# Fitting a minibinder to a greasy patch with a charged rim

How do you cover a hydrophobic patch when charges of both signs surround it? That was the problem posed by a DUF2383 domain-containing protein from Alienimonas. Its helices presented methionine, tyrosine, leucine and valine among aspartates and arginines, so a binder had to bury the first group while accommodating the second.

The target sequence: MSYKTVRELFEHVGRWQKRVEEFCEDVADRSANDRTSAMMNYFAGHERELGRILNEYPKTERAGVLDTWIQHTSEDDVRTFFQKADLDPDQPLDEATATVVEFDDRLRDMYRTLSESSQVPPRVQAVFQNLLEAQEWQTLRNSWSASDSEQYSEGVA

The starting design, a helical minibinder of 67 residues: SERLKRILKVMARYDGDLAEVYENFSEGDPDEEDDRLLEAFVEAQVRRMKELGIDVVKEAEEEAAAE

A model of the two together, with the target as the first chain:
Amino acid sequence: MSYKTVRELFEHVGRWQKRVEEFCEDVADRSANDRTSAMMNYFAGHERELGRILNEYPKTERAGVLDTWIQHTSEDDVRTFFQKADLDPDQPLDEATATVVEFDDRLRDMYRTLSESSQVPPRVQAVFQNLLEAQEWQTLRNSWSASDSEQYSEGVA
Amino acid sequence: SERLKRILKVMARYDGDLAEVYENFSEGDPDEEDDRLLEAFVEAQVRRMKELGIDVVKEAEEEAAAE
């Protein structure tokens, strides 16, 4: 049994997300099928943006949040899945897709569990709630707001 | 299938990064493997959006009916 700081958890998640991003890019680069490449590039961009968001939290949160000790039994579920997953970019594409989807699902479940845990201080719960929401939104690529020119409102109804 | 494409089109309004995926699936004739991959992909995204309170399947059905 081990406890980890929020900081250590973020380091592990960041490494997992980077590996999945690179895997998706490798699959996309090797595929002659434009549909497969588009889907894998979407997954790669998704993981990259989530990793970027994760890396921004240490810069904007109080140090006490990052140094909070948490149980990482939910991390064990993600870790075990990731250790069993085959990230060979030559594997069948439906297996690659299912692996990425299940990684995201398990990571989301971990964030949800931590955001609802009574053993986690409210400020730390809020950080995981924000990460859960980010995991569920795919439009977080604009972390810099220089393009606040209403392009999104023009993109329609 | 046409249903999956409609759902993907609706999702692309909430997540602009899906527009390229939609464009690639709206062109040409997807084979059976393409359809299977699209179904798994769409199901994952539908579940994700439903967690955010957005029912893209219902929205796609309403748009199809309103045409």
């Amino acid at each position: 049994m081990s406890y980890k700081t929020v900081r250590e958890l973020f380091e592990h998640v960041g490494r997992w997300q980077k590996r999945v991003e690179e895997f998706c890019e490798d699959v996309a680069d090797r595929s002659a099928n434009d549909r497969t490449s588009a889907m894998m590039n979407y997954f790669a961009g998704h993981e990259r943006e989530l990793g970027r968001i994760l890396n921004e939290y240490p810069k904007t949160e109080r140090a006490g949040v990052l140094d909070t000790w948490i149980q990482h039994t939910s991390e064990d579920d993600v870790r075990t899945f990731f250790q069993k997953a085959d990230l060979d970019p030559d594997q069948p594409l439906d297996e690659a897709t299912a692996t990425v989807v299940e990684f995201d699902d398990r990571l989301r479940d971990m964030y949800r569990t931590l955001s609802e845990s009574s053993q986690v201080p409210p400020r730390v719960q809020a950080v995981f709630q924000n990460l859960l929401e980010a995991q569920e939104w795919q439009t977080l690529r604009n972390s810099w707001s220089a393009s606040d020119s209403e392009q999104y409102s023009e993109g329609v109804a | 299938s046409e249903r999956l494409k409609r759902i993907l089109k609706v999702m692309a309004r909430y997540d602009g990064d899906l527009a390229e995926v939609y464009e690639n699936f709206s062109e040409g004739d997807p084979d059976e493997e393409d359809d299977r991959l699209l179904e798994a992909f769409v199901e994952a995204q539908v579940r994700r959006m439903k967690e955010l309170g957005i029912d893209v399947v219902k929205e796609a059905e309403e748009e199809a009916a309103a045409e």

Nothing here was measured in an experiment; the structures and binding effects were all computed predictions.

At the start, the binder's second helix lay against target R35, A38, M39 and Y42, and its third ran past target L93, V101 and R112. Each variant was built on the best design so far, which I'll call the current lead.

## R48K and L52W

In the prediction, the R48K, L52W variant seemed to bind about as strongly as the current lead. On the binder's third helix, lysine gave up the arginine's hydrogen bond to target Y42. Tryptophan kept the leucine's packing against target E136 and W137 and added a hydrogen bond to the E136 backbone. Perhaps loss and gain cancelled; neither swap was kept.

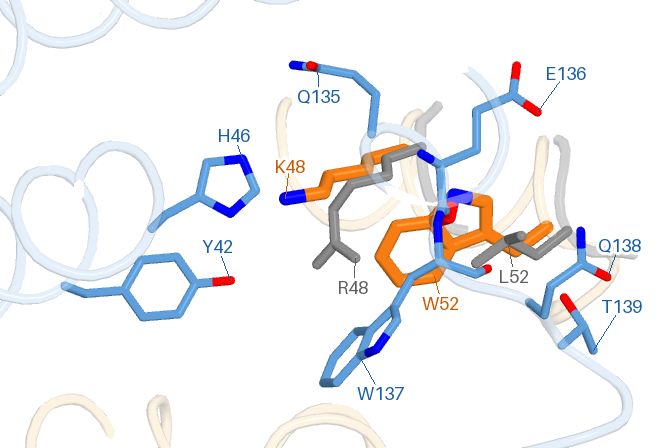
R48K and L52W near target Y42, E136 and W137, with old side chains gray, new ones orange and target residues blue. These views use one predicted model apiece and draw its polar contacts as dashes; the description keeps to bonds found in a majority of the models.

## L37I and R47K

L37I with R47K was expected to leave binding as it was. Both were conservative swaps in the third helix. Isoleucine still touched target M39 and L93, though no longer D94. Lysine preserved the salt bridge to target D105 without the arginine's close approach to target R108. The current lead stayed.

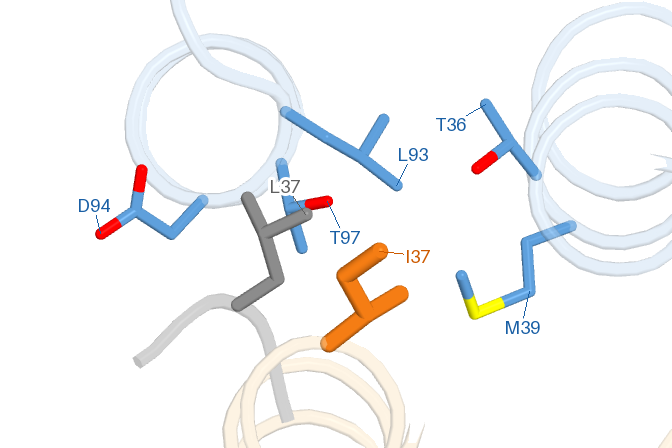
L37I beside target M39, L93 and D94.

## P30T and R48Y

For the binder in complex with its target, P30T with R48Y was modelled as affinity-neutral, and was set aside. The loop proline had rested on target R35, which threonine only grazed, although binder D29 gained a backbone hydrogen bond there. Tyrosine traded the arginine's hydrogen bond to target Y42 for packing against target R108.

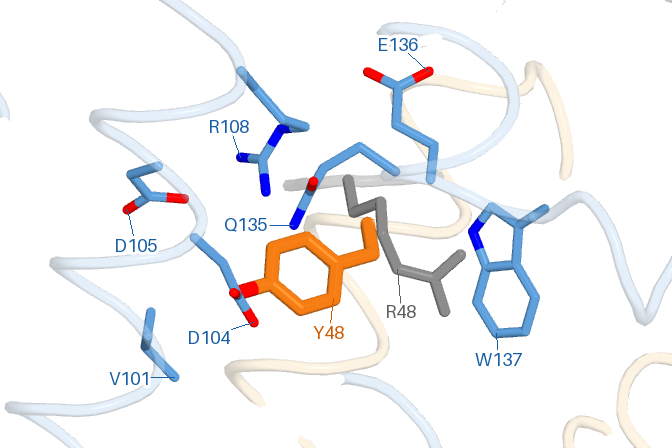
R48Y among target V101, D105, R108 and E136.

## L18F and L52W

With L18F and L52W, the binder was predicted to underperform the current lead. Binder L18, on the second helix, had sat against target Y42, and binder L52 against target E136 and W137. The variant could not be placed reliably, leaving no new contacts to interpret. Since L52W had appeared in a neutral pair, suspicion fell on L18F.

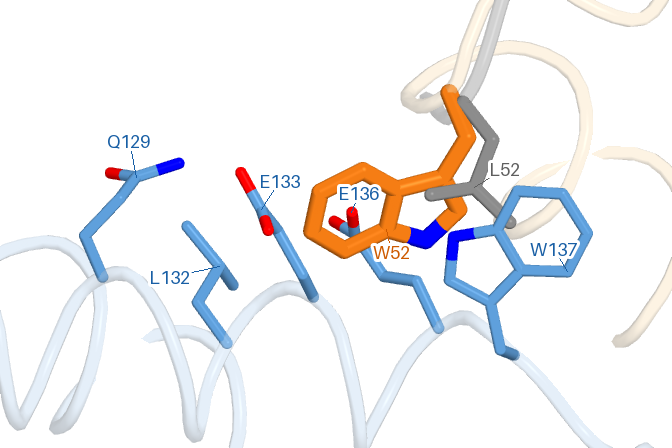
L52W near target E136 and W137, with the variant laid onto the earlier design's pose.

## R48Y

For the binder carrying R48Y alone, the computed association was on par with the current lead, which stayed. Tyrosine leaned on target R108 and E136 in place of the hydrogen bond to target Y42. That bond had now repeatedly disappeared at no evident cost, suggesting it was dispensable.

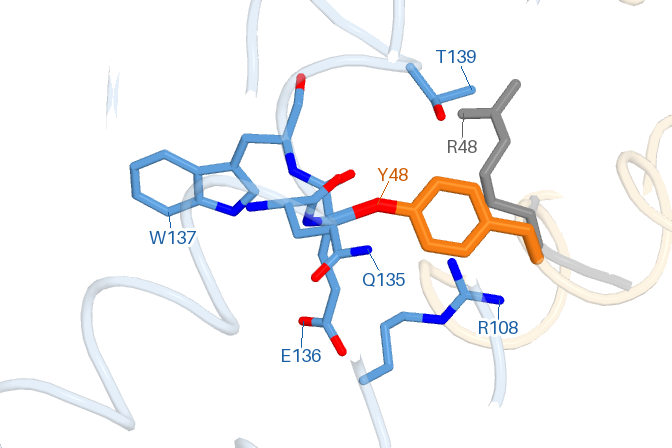
R48Y near target R108 and E136, with the old binder laid onto the new pose.

## L18R and E20Q

For the L18R, E20Q variant, binding was expected to be weaker than the current lead's. No dependable pose emerged. Binder E20 had only brushed target A38, so the likelier culprit was the charge replacing leucine against target Y42, though the two swaps were not separated.

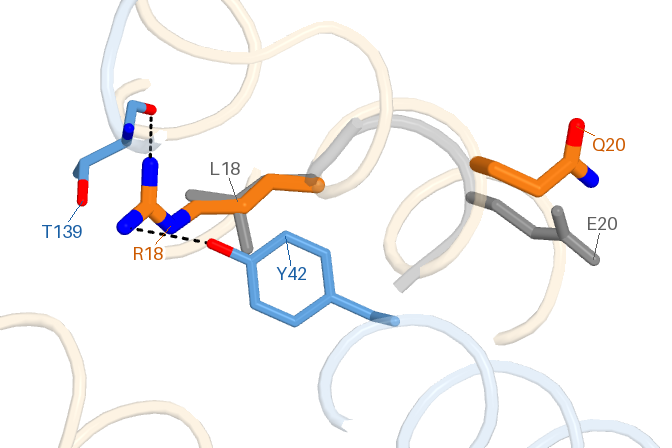
L18R and E20Q, with target Y42 and T139.

## L18F

On its own, L18F seemed in the modelling to bind less strongly than the current lead. Again the placement was uncertain, but this swap was evidently enough to do harm without L52W. Phenylalanine is hydrophobic too, so its larger, flat ring may have fitted poorly where leucine met target Y42.

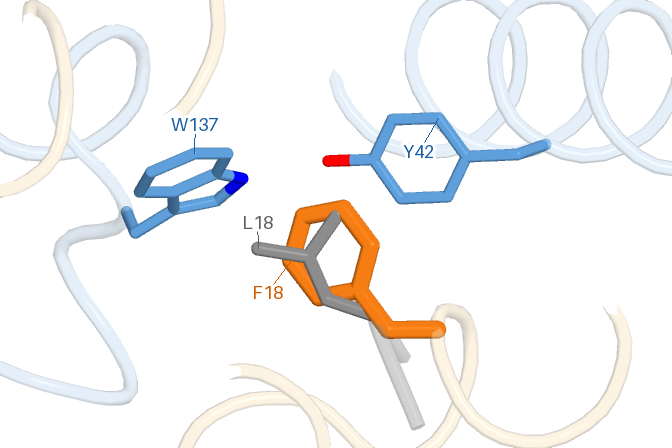
L18F beside target Y42 and W137.

## L18P

L18P was expected to weaken binding, and it too gave no trustworthy pose. Proline lacks both leucine's reach and a backbone hydrogen bond donor, so it might have lost the contact with target Y42 or distorted the second helix. Leucine stayed.

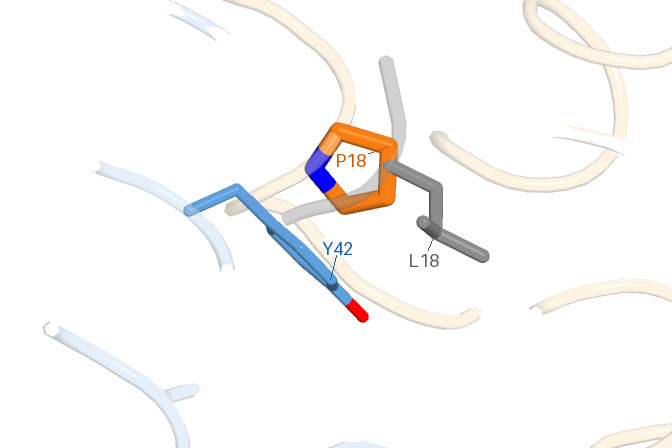
L18P next to target Y42.

## D15N

In the modelled complex, D15N was an affinity-enhancing change. In the loop before the second helix, aspartate had hydrogen-bonded to target Y42 and packed against Y42 and T139. Asparagine kept that bond and added others to the backbone of target Q138 and T139. Unlike a carboxylate, an amide can donate hydrogen bonds, which plausibly suited this stretch of backbone. Nearby, binder Y14 and D17 gained contacts with target R141. This variant became the current lead.

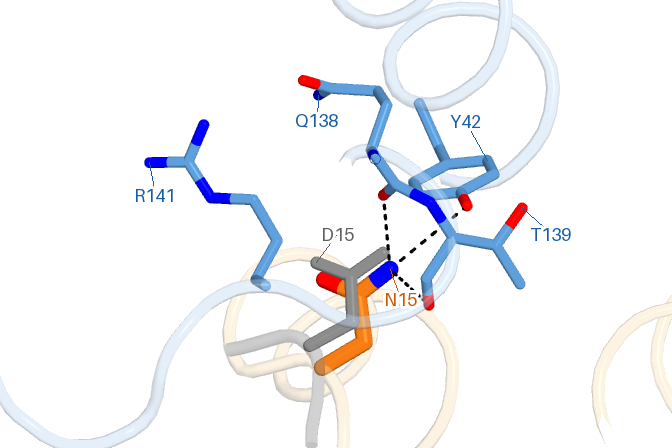
D15N with target Y42, Q138, T139 and R141.

## F25N

With F25N, the predicted association was disfavored relative to the current lead. The second-helix phenylalanine had covered target R35 and M39, whereas asparagine reached only R35. The binder's new contacts with target R141 also vanished. A small polar group was probably a poor substitute for a ring against methionine.

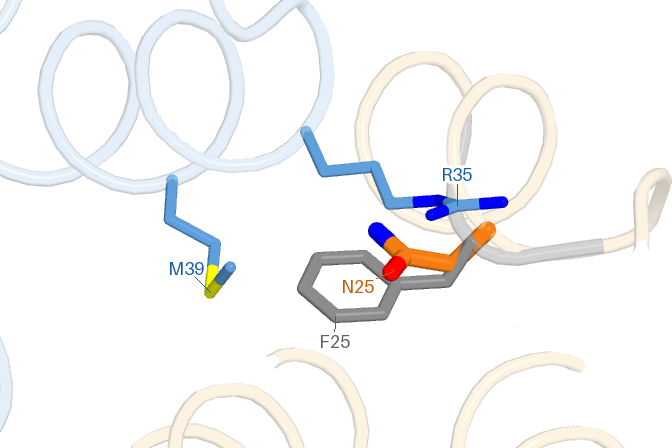
F25N beside target R35 and M39.

## R36L and L37G

Carrying R36L and L37G, the binder was computed to perform like the current lead. Leucine replaced a salt bridge to target D94 with simple packing, and glycine largely withdrew from target T36, M39 and L93. Binder A40 settled against target T97, perhaps in compensation. Neither old side chain looked essential, but the swaps were not carried forward.

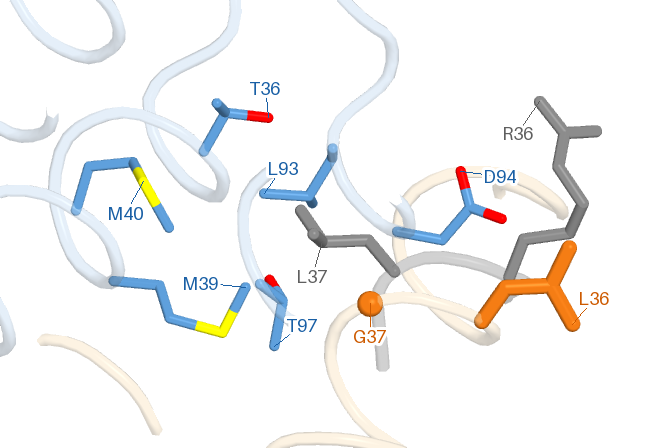
R36L and L37G near target M39, L93, D94 and T97.

## A40I

For A40I, binding was expected to be far stronger than the current lead's. Alanine, on the third helix, had scarcely reached target T97. Isoleucine packed against target D94, T97 and A98, probably filling spare room between the helices with nonpolar surface. Farther away, binder Y14 gained contact with target L140. A40I joined D15N in the current lead.

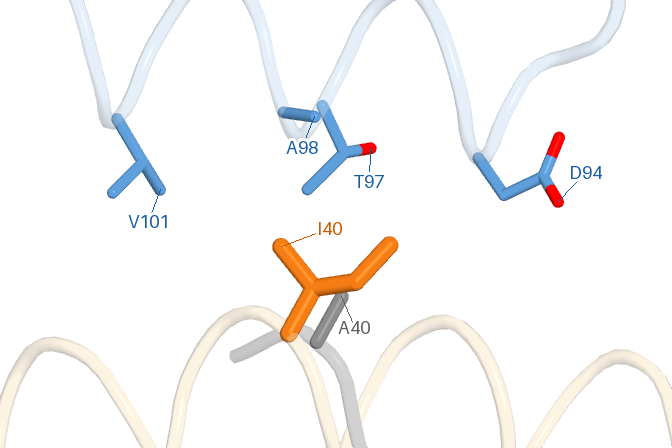
A40I facing target D94, T97, A98 and V101.

## D34E and L37A

The D34E, L37A variant appeared, by prediction, to bind more strongly than the current lead. Glutamate kept the aspartate's hydrogen bond to target N33 and salt bridge to target R35. Alanine held on to target L93 and D94 but left M39, which binder V21 now touched again. Binder N24 and E27 gained backbone hydrogen bonds to target R35. A longer acid and a smaller neighbor may have let this region settle, but I can't credit either alone. Both were kept.

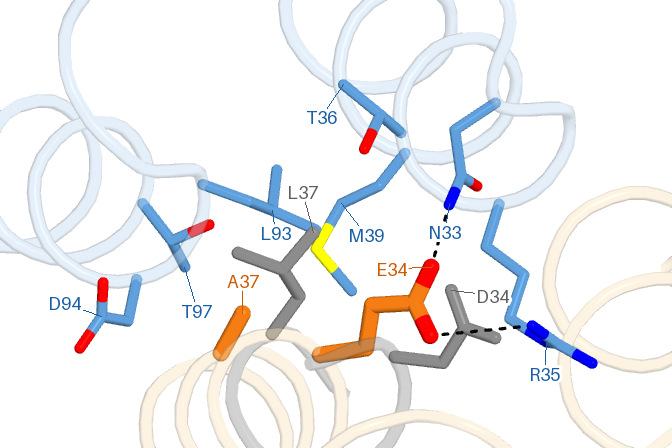
D34E and L37A among target N33, R35, M39, L93 and D94.

## N24V

N24V was expected to make little difference to binding. At this second-helix position, valine lost contact with target D34 but retained the packing against target R35 and A38. The hydrogen bond to R35 survived, presumably because it used the binder's backbone. The current lead kept its asparagine.

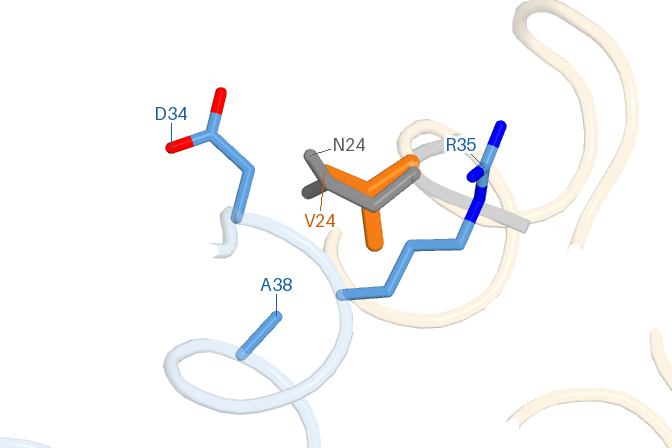
N24V beside target D34, R35 and A38.

## E34R

In the computed complex, E34R was a strongly affinity-reducing change. The hydrogen bond to target N33 and the salt bridge to target R35 disappeared, and the new arginine lay against target T36, its positive charge close to R35. Binder N24 and F25 also lost contacts with R35. Repulsion likely unsettled the whole neighborhood, and glutamate stayed.

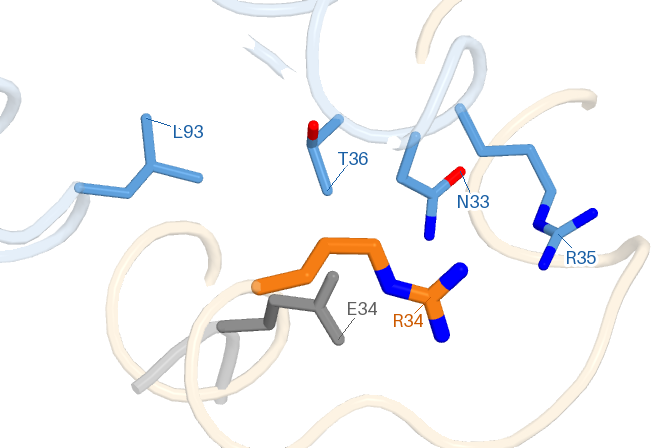
E34R near target N33, R35 and T36.

## E51A

With E51A, the binder was predicted to fall short of the current lead. This third-helix glutamate had formed a salt bridge with target R112 while lying near the like charge of target E136. Alanine made no lasting contact, and binder N15 lost its hydrogen bond to target Y42. The attraction had apparently outweighed the repulsion, and the swap was dropped.

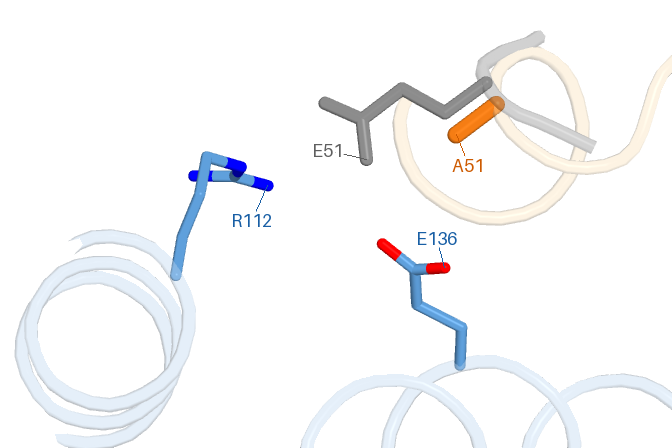
E51A with target R112 and E136.

## R48E

For the binder carrying R48E, the modelled association matched the current lead's. Arginine had by now bonded to the backbone of target V101 and paired with target D105, while sitting near target R108. Glutamate reversed the arrangement, pairing with R108 while sitting near D105, and hydrogen-bonded to target T139. Either charge found one partner and one opponent, which may explain the tie. The current lead was unchanged.

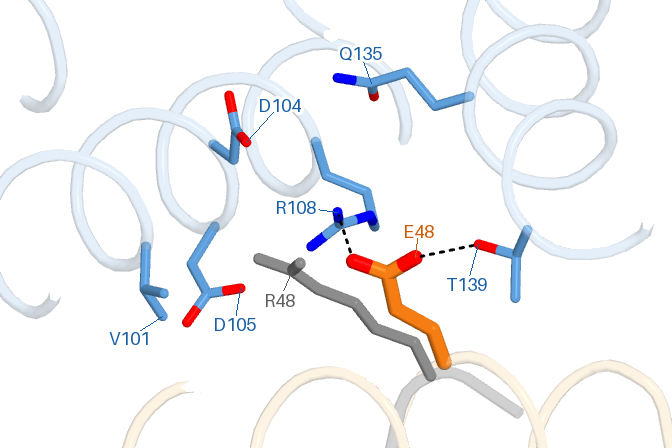
R48E among target V101, D105, R108 and T139.

## D15N, D34E, L37A and A40I together

The best design overall carried these four swaps: SERLKRILKVMARYNGDLAEVYENFSEGDPDEEEDRALEIFVEAQVRRMKELGIDVVKEAEEEAAAE

It was predicted to bind far better than the start, with a confidently modelled interface.

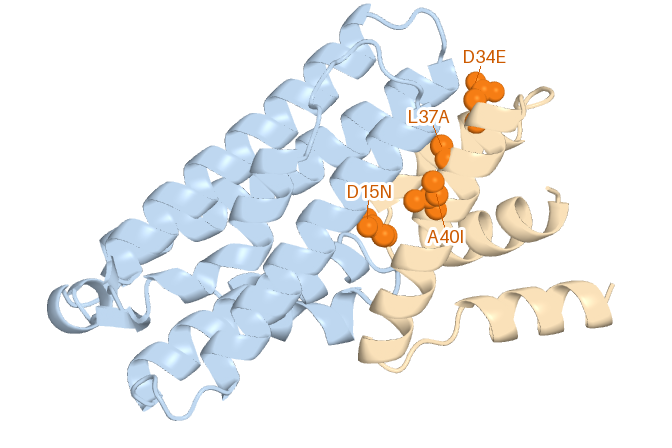
The whole final complex, with the target pale blue, the binder pale orange and side chains that differ from the start as orange spheres.

So what did this target want? At the hydrophobic center, the predictions favored binder L18 against target Y42, binder F25 over target R35 and M39, and especially an isoleucine at binder position 40, reaching target T97 and A98. Binder F41 also lay against target M39, Y42 and F43, but was never varied.

Around the rim, they favored an amide at binder position 15 for the backbone near target Q138, and acids at binder positions 34 and 51 for target R35 and R112. Binder position 37 could be small, 24 accepted valine, and 48 took either charge.

The changes to avoid, on these predictions, were a ring, a proline or probably a charge at binder position 18, a small polar residue at 25, losing the acid at 51 and, most of all, a positive charge at 34 facing target R35.